A nanobody against an autophagy-related protein

The target was a eukaryotic autophagy-related protein. Its site comprised an exposed strand edge, a neighboring helix and the surrounding loops, with hydrophobic side chains lying among lysines and arginines.

Target sequence: MAKSSFKQEHDLEKRRAEASRIREKYTDRIPVIVEKAERSDIPNIDKKKYLVPADLTVGQFVYVIRKRIKLSAEKAIFIFVDNVLPPTGAIMSSIYDEKKDEDGFLYVTYSGENTFGDLNLV

Starting nanobody: QVQLVETGGGLVQPGGSLRLSCTASGFTVRTSIMNWVRQAPGKGLEWLSGIIGPGGLTYYADSVKGRFTISRDNAKNTLYLQMNSLQPDDTAVYFCAKLTITEEGDIISARYDIWGQGTQVTVSS

This is the structural model for those sequences.
């Protein structure tokens, strides 16, 4: 996995404390870090921290990201967790339980390119 | 006034079908993140399906995939759920809901903030 700028900017202890505070305050929400894939020409995202309902689907989350980066309707966007394209119908809490980082955040990368042949466009 | 109103519930026999409607007032369904959610007796909320944005992309929970179809009529500002092959464990109150995105400092939050009153679906022989 490419190195996360959020992880580079914040040590593990601080990241763990922040994720713990979020989870204690918002027990029904999923804390997510969203970052652009290094080599994608898709627009940069201005905010990295996302708080989403436990039952939000991947497809709904892709639409949240799309709106945040103001991506034009004809442009494709894909998200990756551990460099794998999750199914668009997958539930964020299920992904979180399986793939969360040791710091308590779920890390998501977005890209304009699909390298695995699956589409989860919004 | 911002409002969602569900209709189309009722009693149906196992294997039967129903179509639920959800009419929105005060906002536009076409550009919103819209969902169907249900609550079975004594259970929590279960997300079923969503339809998103101008492109109308659809998503389904595994429990209903292949049996339920979400759609919308943008001219009528109305969301639909076609439910086929209904079984007794589909018995629930069915709600439509809108997901809203807000910014709170350096955190972007998404939440379901507009709900209908629900429509009862009962599947019984």
């Amino acid at each position: 996995m490419a190195k996360s700028s959020f992880k580079q900017e914040h040590d593990l202890e601080k990241r763990r404390a922040e994720a713990s505070r979020i989870r204690e305050k918002y027990t029904d929400r999923i804390p997510v870090i969203v970052e652009k894939a290094e080599r994608s020409d898709i627009p940069n995202i201005d905010k990295k921290k996302y708080l989403v309902p436990a039952d939000l689907t991947v497809g709904q989350f892709v639409y949240v990201i799309r709106k945040r980066i103001k991506l034009s309707a004809e442009k494709a966007i894909f998200i990756f967790v551990d460099n794998v394209l999750p199914p668009t119908g997958a539930i964020m809490s299920s992904i979180y339980d399986e793939k969360k980082d040791e710091d308590g955040f779920l890390y998501v990368t977005y890209s304009g390119e699909n390298t695995f042949g699956d589409l989860n466009l919004v | 006034q911002v409002q969602l109103v569900e209709t189309g519930g009722g009693l149906v026999q196992p294997g039967g079908s129903l179509r639920l409607s959800c009419t929105a007032s005060g906002f536009t369904v076409r550009t919103s993140i819209m969902n169907w959610v249900r609550q079975a007796p004594g259970k929590g909320l279960e997300w079923l399906s969503g339809i998103i944005g101008p492109g109308g992309l659809t998503y389904y929970a595994d429990s209903v995939k292949g049996r339920f179809t979400i759609s919308r009529d943008n001219a009528k500002n109305t969301l639909y759920l076609q439910m086929n092959s209904l079984q007794p464990d589909d018995t629930a109150v069915y709600f439509c809901a809108k997901l809203t995105i807000t910014e709170e400092g350096d955190i972007i939050s998404a939440r379901y903030d507009i709900w209908g009153q629900g429509t009862q679906v009962t599947v019984s022989s």

Every structure and binding effect described here was a computational prediction, not a measurement. Numbering is sequential along each chain and follows no antibody scheme. Each candidate was made by mutating the reference, meaning the best nanobody up to that point.

Candidate 1. E103L, in CDR3, was predicted to boost binding. The glutamate had formed salt bridges with target K47 and R68, whereas leucine lay against target Y50 and R68. The pose shifted, rearranging the contacts around target Q60. Nonpolar packing seemed to suit this spot better than charge pairing, and the mutant became the reference.

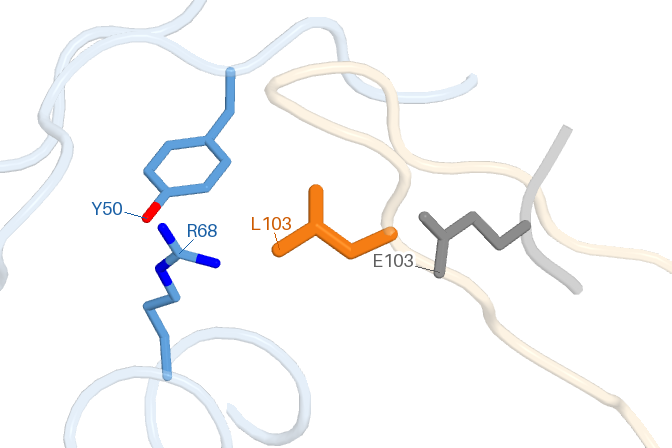
E103L near target Y50 and R68, with the old binder laid onto the new pose, the old side chain gray, the new one orange and target residues blue. Only one of the repeated predictions is pictured each time, with dashes for its possible hydrogen bonds; the text follows the consensus of the predictions, so the two can differ.

Candidate 2. I33L+S109T ranked higher, and both mutations were carried forward. In CDR1, residue 33 still rested on target Y63, and in CDR3, residue 109 still hydrogen-bonded to target R29. Binder D106 gained a salt bridge to target K47, but this comparison could not assign the benefit to either mutation.

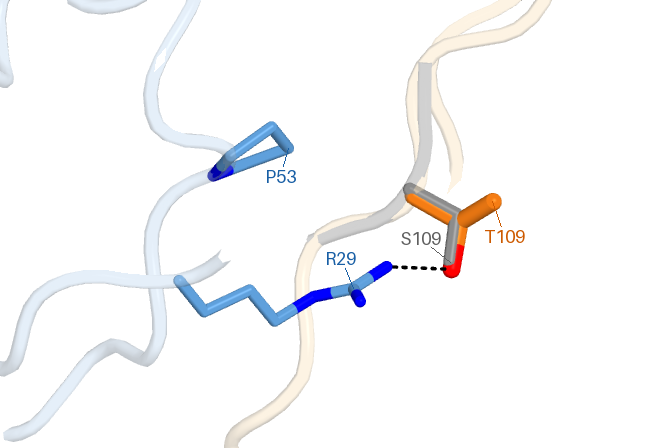
S109T beside target R29 and P53.

Candidate 3. With L103D, the modelled interface deteriorated sharply. Aspartate exchanged the packing against target Y50 and R68 for salt bridges to target K47 and R68, and the pose shifted again. Both acids had now fared worse than leucine, perhaps because their ion pairs did not repay the cost of stripping water from a carboxylate.

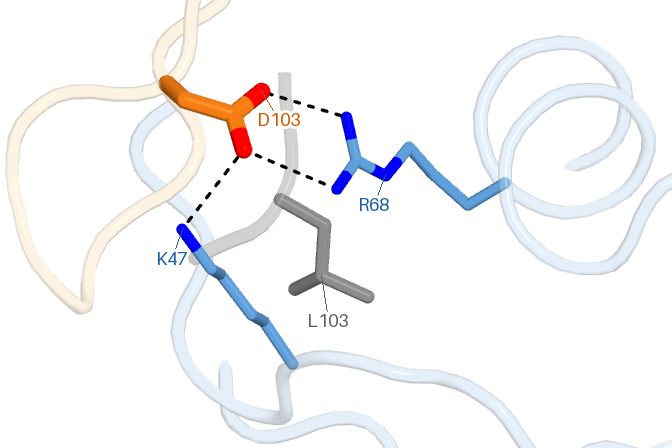
L103D with target K47 and R68, the old binder superposed on the new pose.

Candidate 4. Y112Q, late in CDR3, was computed to be unfavorable. Tyrosine had only grazed target Q60, and glutamine made no lasting contact. So small a change hardly explained the result, although the ring may have helped support the loop.

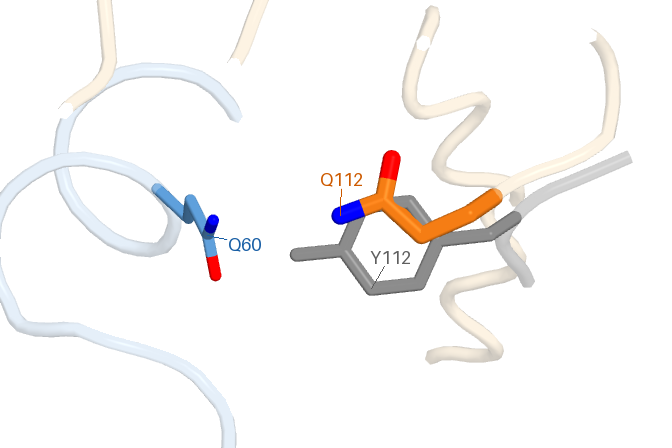
Y112Q near target Q60.

Candidate 5. The reversion T109S left predicted binding about the same, and threonine stayed. Either hydroxyl bonded to target R29, while binder D106 lost its salt bridge to target K47 without evident cost. This pointed to I33L as the likelier source of the gain in candidate 2, for reasons the contacts did not reveal.

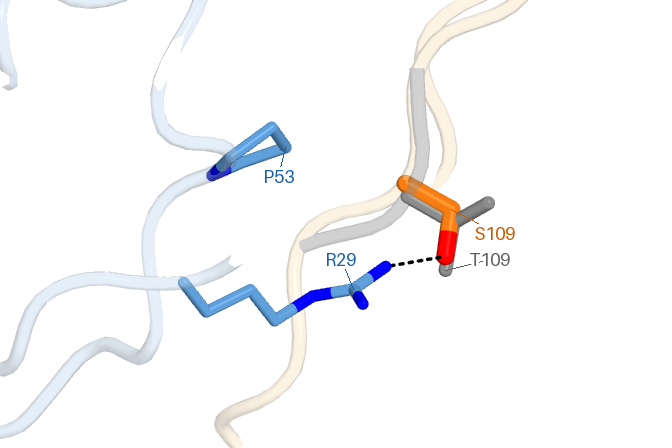
T109S beside target R29 and P53.

Candidate 6. With Y59H, in CDR2, the modelled interface improved. Tyrosine had lain against target G59 and T88; histidine nestled against target T57, T88 and G89 and hydrogen-bonded to T57. The smaller ring apparently matched these loops by combining packing with a well-placed polar atom. This design became the reference.

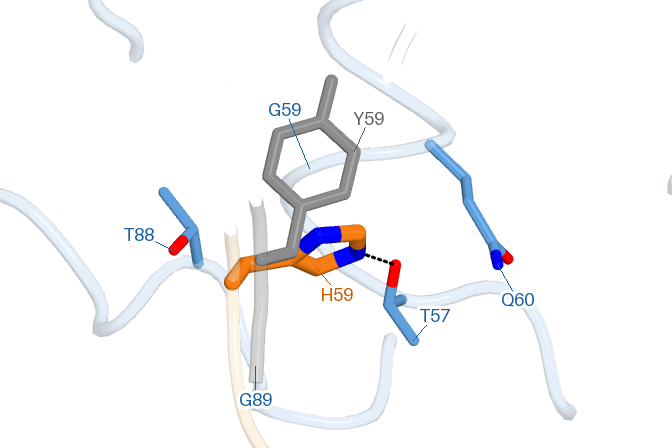
Y59H among target T57, G59, Q60, T88 and G89.

Candidate 7. I107F, in CDR3, was predicted to diminish binding greatly. Isoleucine had touched target Y26, R29 and L51, while phenylalanine reached toward a patch including target I22, Y50 and F105. The pose shifted, bringing binder D106 near the like-charged target E18 and breaking the bond from binder H59 to target T57. Accommodating the ring probably cost more than its packing returned.

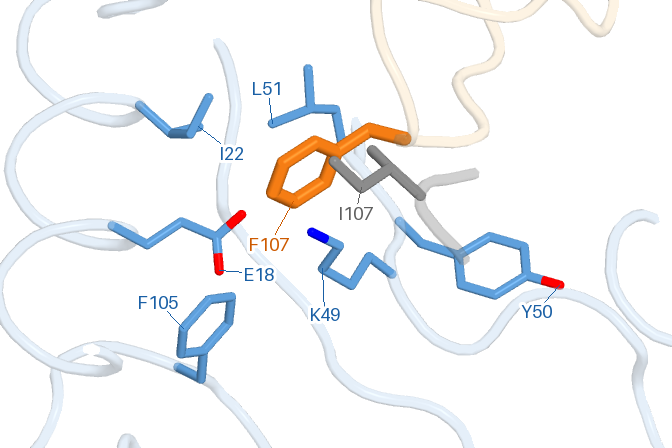
I107F among target E18, I22, K49, Y50, L51 and F105, the old binder superposed on the new pose.

Candidate 8. I107D ranked about level with the reference and was not kept. Aspartate replaced the hydrophobic contacts with a salt bridge to target R29, which lost its hydrogen bond to binder T109. The gains and losses seemed to cancel.

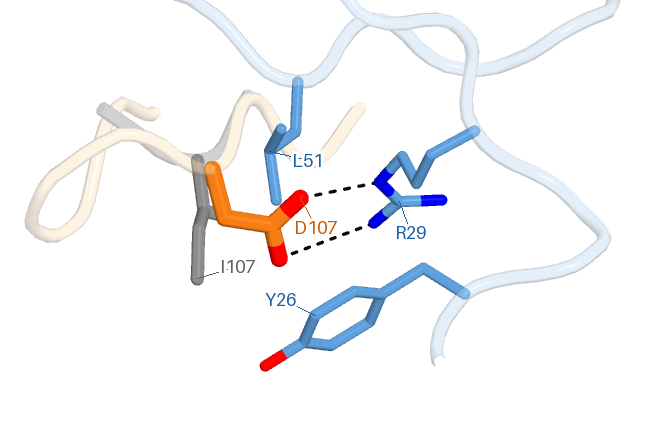
I107D with target Y26, R29 and L51.

Candidate 9. H59Q ranked lower. Glutamine preserved the hydrogen bond to target T57 and added one to the backbone of target T88, but gave up histidine's packing. A ring's flat surface was probably worth more here than extra hydrogen bonding from a flexible side chain.

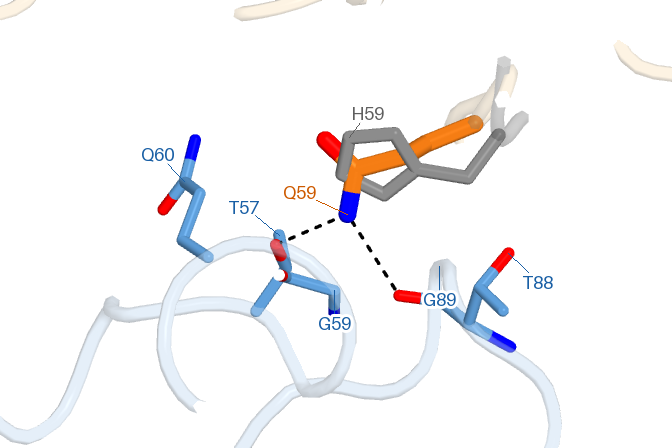
H59Q among target T57, G59, Q60, T88 and G89.

Candidate 10. H59Y+I107D was computed to be unfavorable. Tyrosine lost the hydrogen bond to target T57, and aspartate again traded packing for a salt bridge to target R29. Since I107D alone had been neutral and tyrosine had already trailed histidine, binder position 59 was the likelier cause.

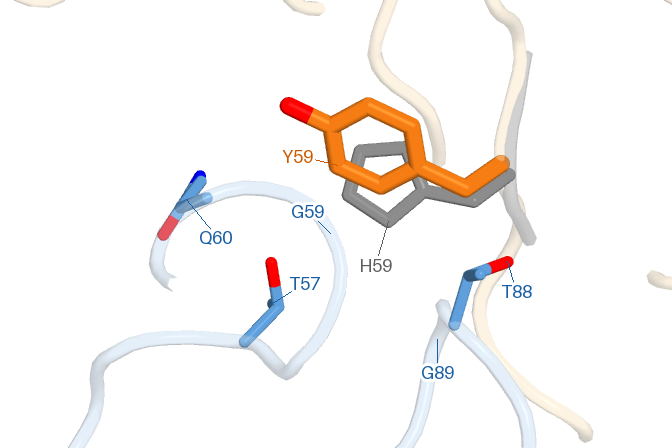
H59Y among target T57, G59, Q60, T88 and G89.

Candidate 11. D106N, in CDR3, made little difference to predicted binding. Asparagine lost the salt bridge to target K49 but hydrogen-bonded to that residue's backbone, and the main-chain pairing with target L51 persisted. The charge therefore looked dispensable, although the reference retained aspartate.

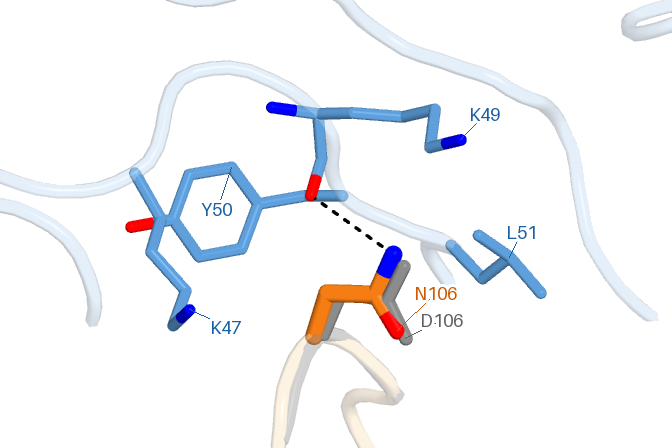
D106N alongside target K47, K49, Y50 and L51.

Candidate 12. A110W+Y112L, both in CDR3, ranked far lower. Alanine had only brushed target P53 and L56; tryptophan pressed against both and hydrogen-bonded to target D55, while leucine 112 found no stable partner. Elsewhere, binder W47, L99 and D106 lost packing against target G89, Q60 and K49, respectively. Crowding by the indole and removal of the tyrosine could both have contributed.

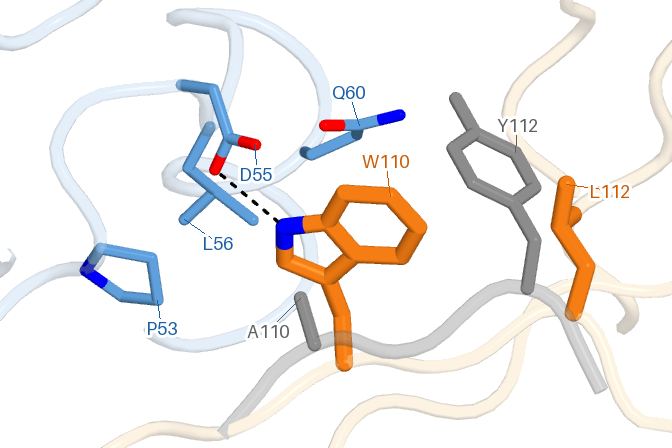
A110W+Y112L near target P53, D55, L56 and Q60.

Candidate 13. I108V, in CDR3, was computed to be roughly neutral, so isoleucine remained. Valine no longer reached target F61, but kept the packing against target Y50, P53 and V64 and its backbone bonds to target R29 and L51. Those surviving interactions apparently sufficed.

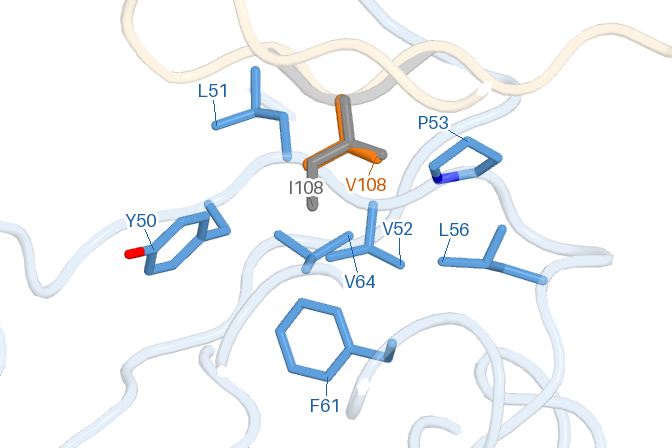
I108V among target Y50, L51, P53, F61 and V64.

Candidate 14. With I107Y+I108Y, the modelled interface deteriorated severely. Tyrosine 107 moved toward target I22 and F105 and hydrogen-bonded to target E18. Tyrosine 108 left target P53, F61 and V64 to bond with target D46 and R68. As with I107F, the pose shifted and binder H59 lost its bond to target T57, suggesting excess bulk, though neither tyrosine was tested alone.

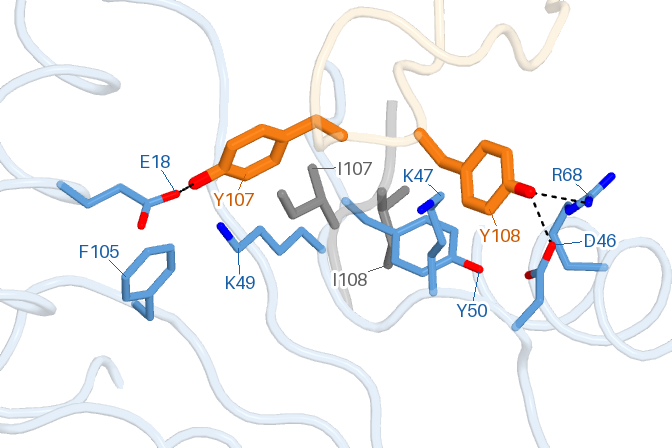
I107Y+I108Y with target E18, D46, Y50, R68 and F105, the old binder superposed on the new pose.

Candidate 15. G55V, in CDR2, left the ranking essentially unchanged and was not adopted. Glycine had made no persistent contact, and valine reached target A73. This small, presumably peripheral contact seemed to add little.

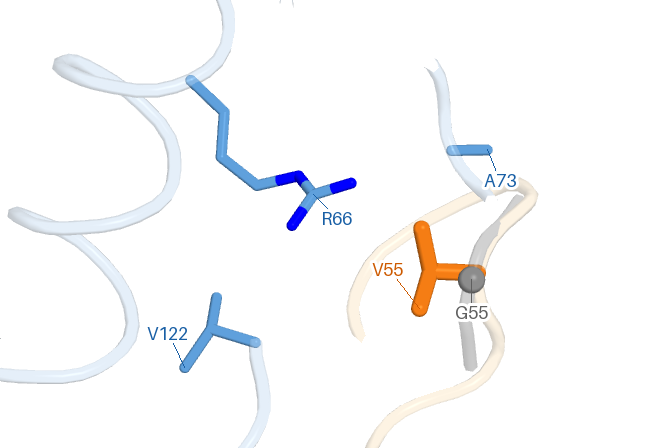
G55V near target R66, A73 and V122.

Candidate 16. D106T was predicted neither to boost nor to diminish binding, and the reference stood. Threonine gave up the salt bridge, lay along target K47, K49 and Y50, and bonded to the backbone of target K49. Like aspartate and asparagine, it paired through its main chain with target L51, which plausibly mattered more than the side chain.

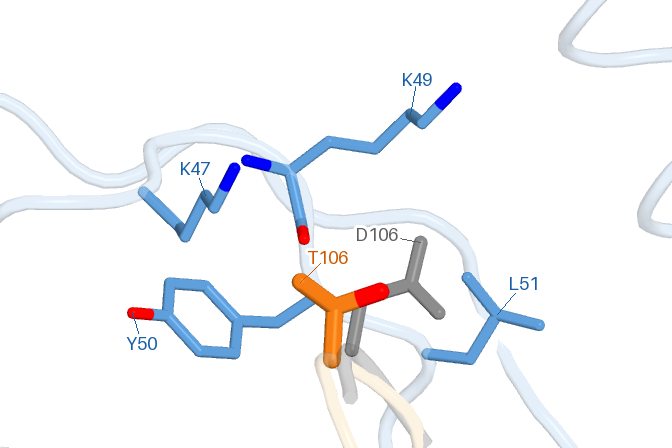
D106T alongside target K47, K49, Y50 and L51.

Candidate 17. A110V was predicted to diminish binding. Valine packed against target L56, where alanine had lightly touched both that residue and target P53. The contacts showed no clear penalty, but a branched side chain may have fitted poorly here, consistent with possible crowding by tryptophan.

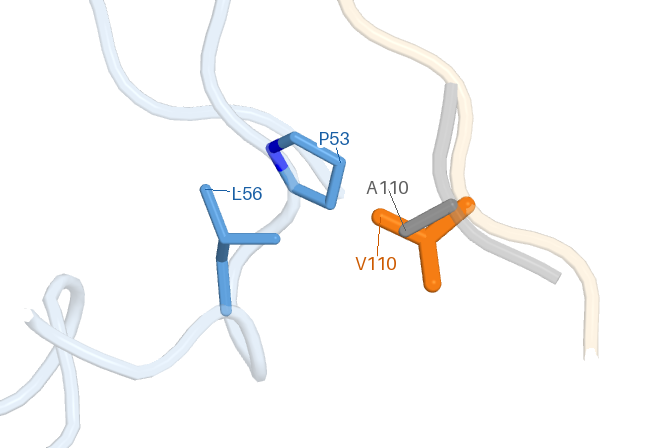
A110V beside target P53 and L56.

Candidate 18. H59Q+T109L ranked lower. Glutamine again bonded to target T57 and T88 without the ring's packing, and leucine, lacking a hydroxyl, lost the hydrogen bond to target R29. H59Q had been unfavorable alone, so any separate cost of T109L remained uncertain.

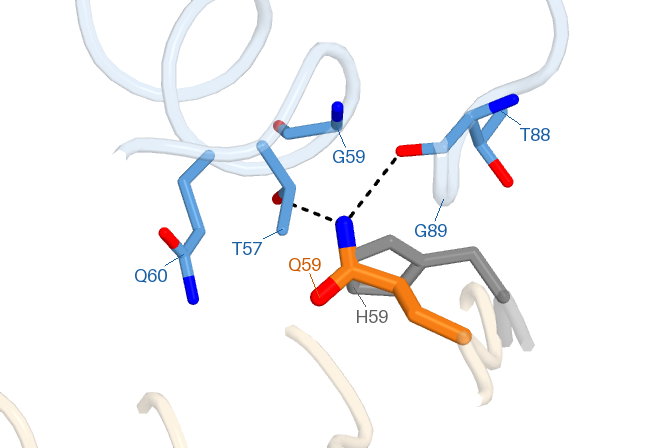
H59Q with target T57, G59, Q60, T88 and G89.

The best design overall was candidate 6, carrying I33L+Y59H+E103L+S109T. It ranked far higher than the starting nanobody, and its interface was predicted with confidence.

Final nanobody: QVQLVETGGGLVQPGGSLRLSCTASGFTVRTSLMNWVRQAPGKGLEWLSGIIGPGGLTHYADSVKGRFTISRDNAKNTLYLQMNSLQPDDTAVYFCAKLTITLEGDIITARYDIWGQGTQVTVSS

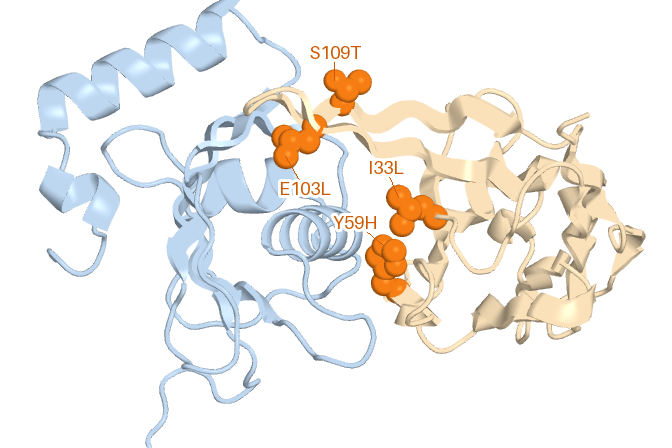
The final complex, with the target pale blue, the binder pale orange and side chains that differ from the start as orange spheres.

The predictions favored a CDR3 whose backbone paired with target L51 through binder positions 106 and 108, with isoleucine or valine at 108 against target Y50, P53 and V64. They preferred leucine at binder 103 against target Y50 and R68, histidine at binder 59 against the target's T57 and T88 loops, and probably leucine at binder 33 on target Y63. Binder W47, I52, L99 and I101 supplied further packing but were never varied. Elsewhere in the binder, 106 accepted aspartate, asparagine or threonine, 107 isoleucine or aspartate, and 109 serine or threonine. The binder changes to avoid, on these predictions, were an acid at 103 despite its basic surroundings, glutamine or tyrosine at 59, aromatic bulk at 107 and possibly 108, enlargement of A110, and loss of Y112.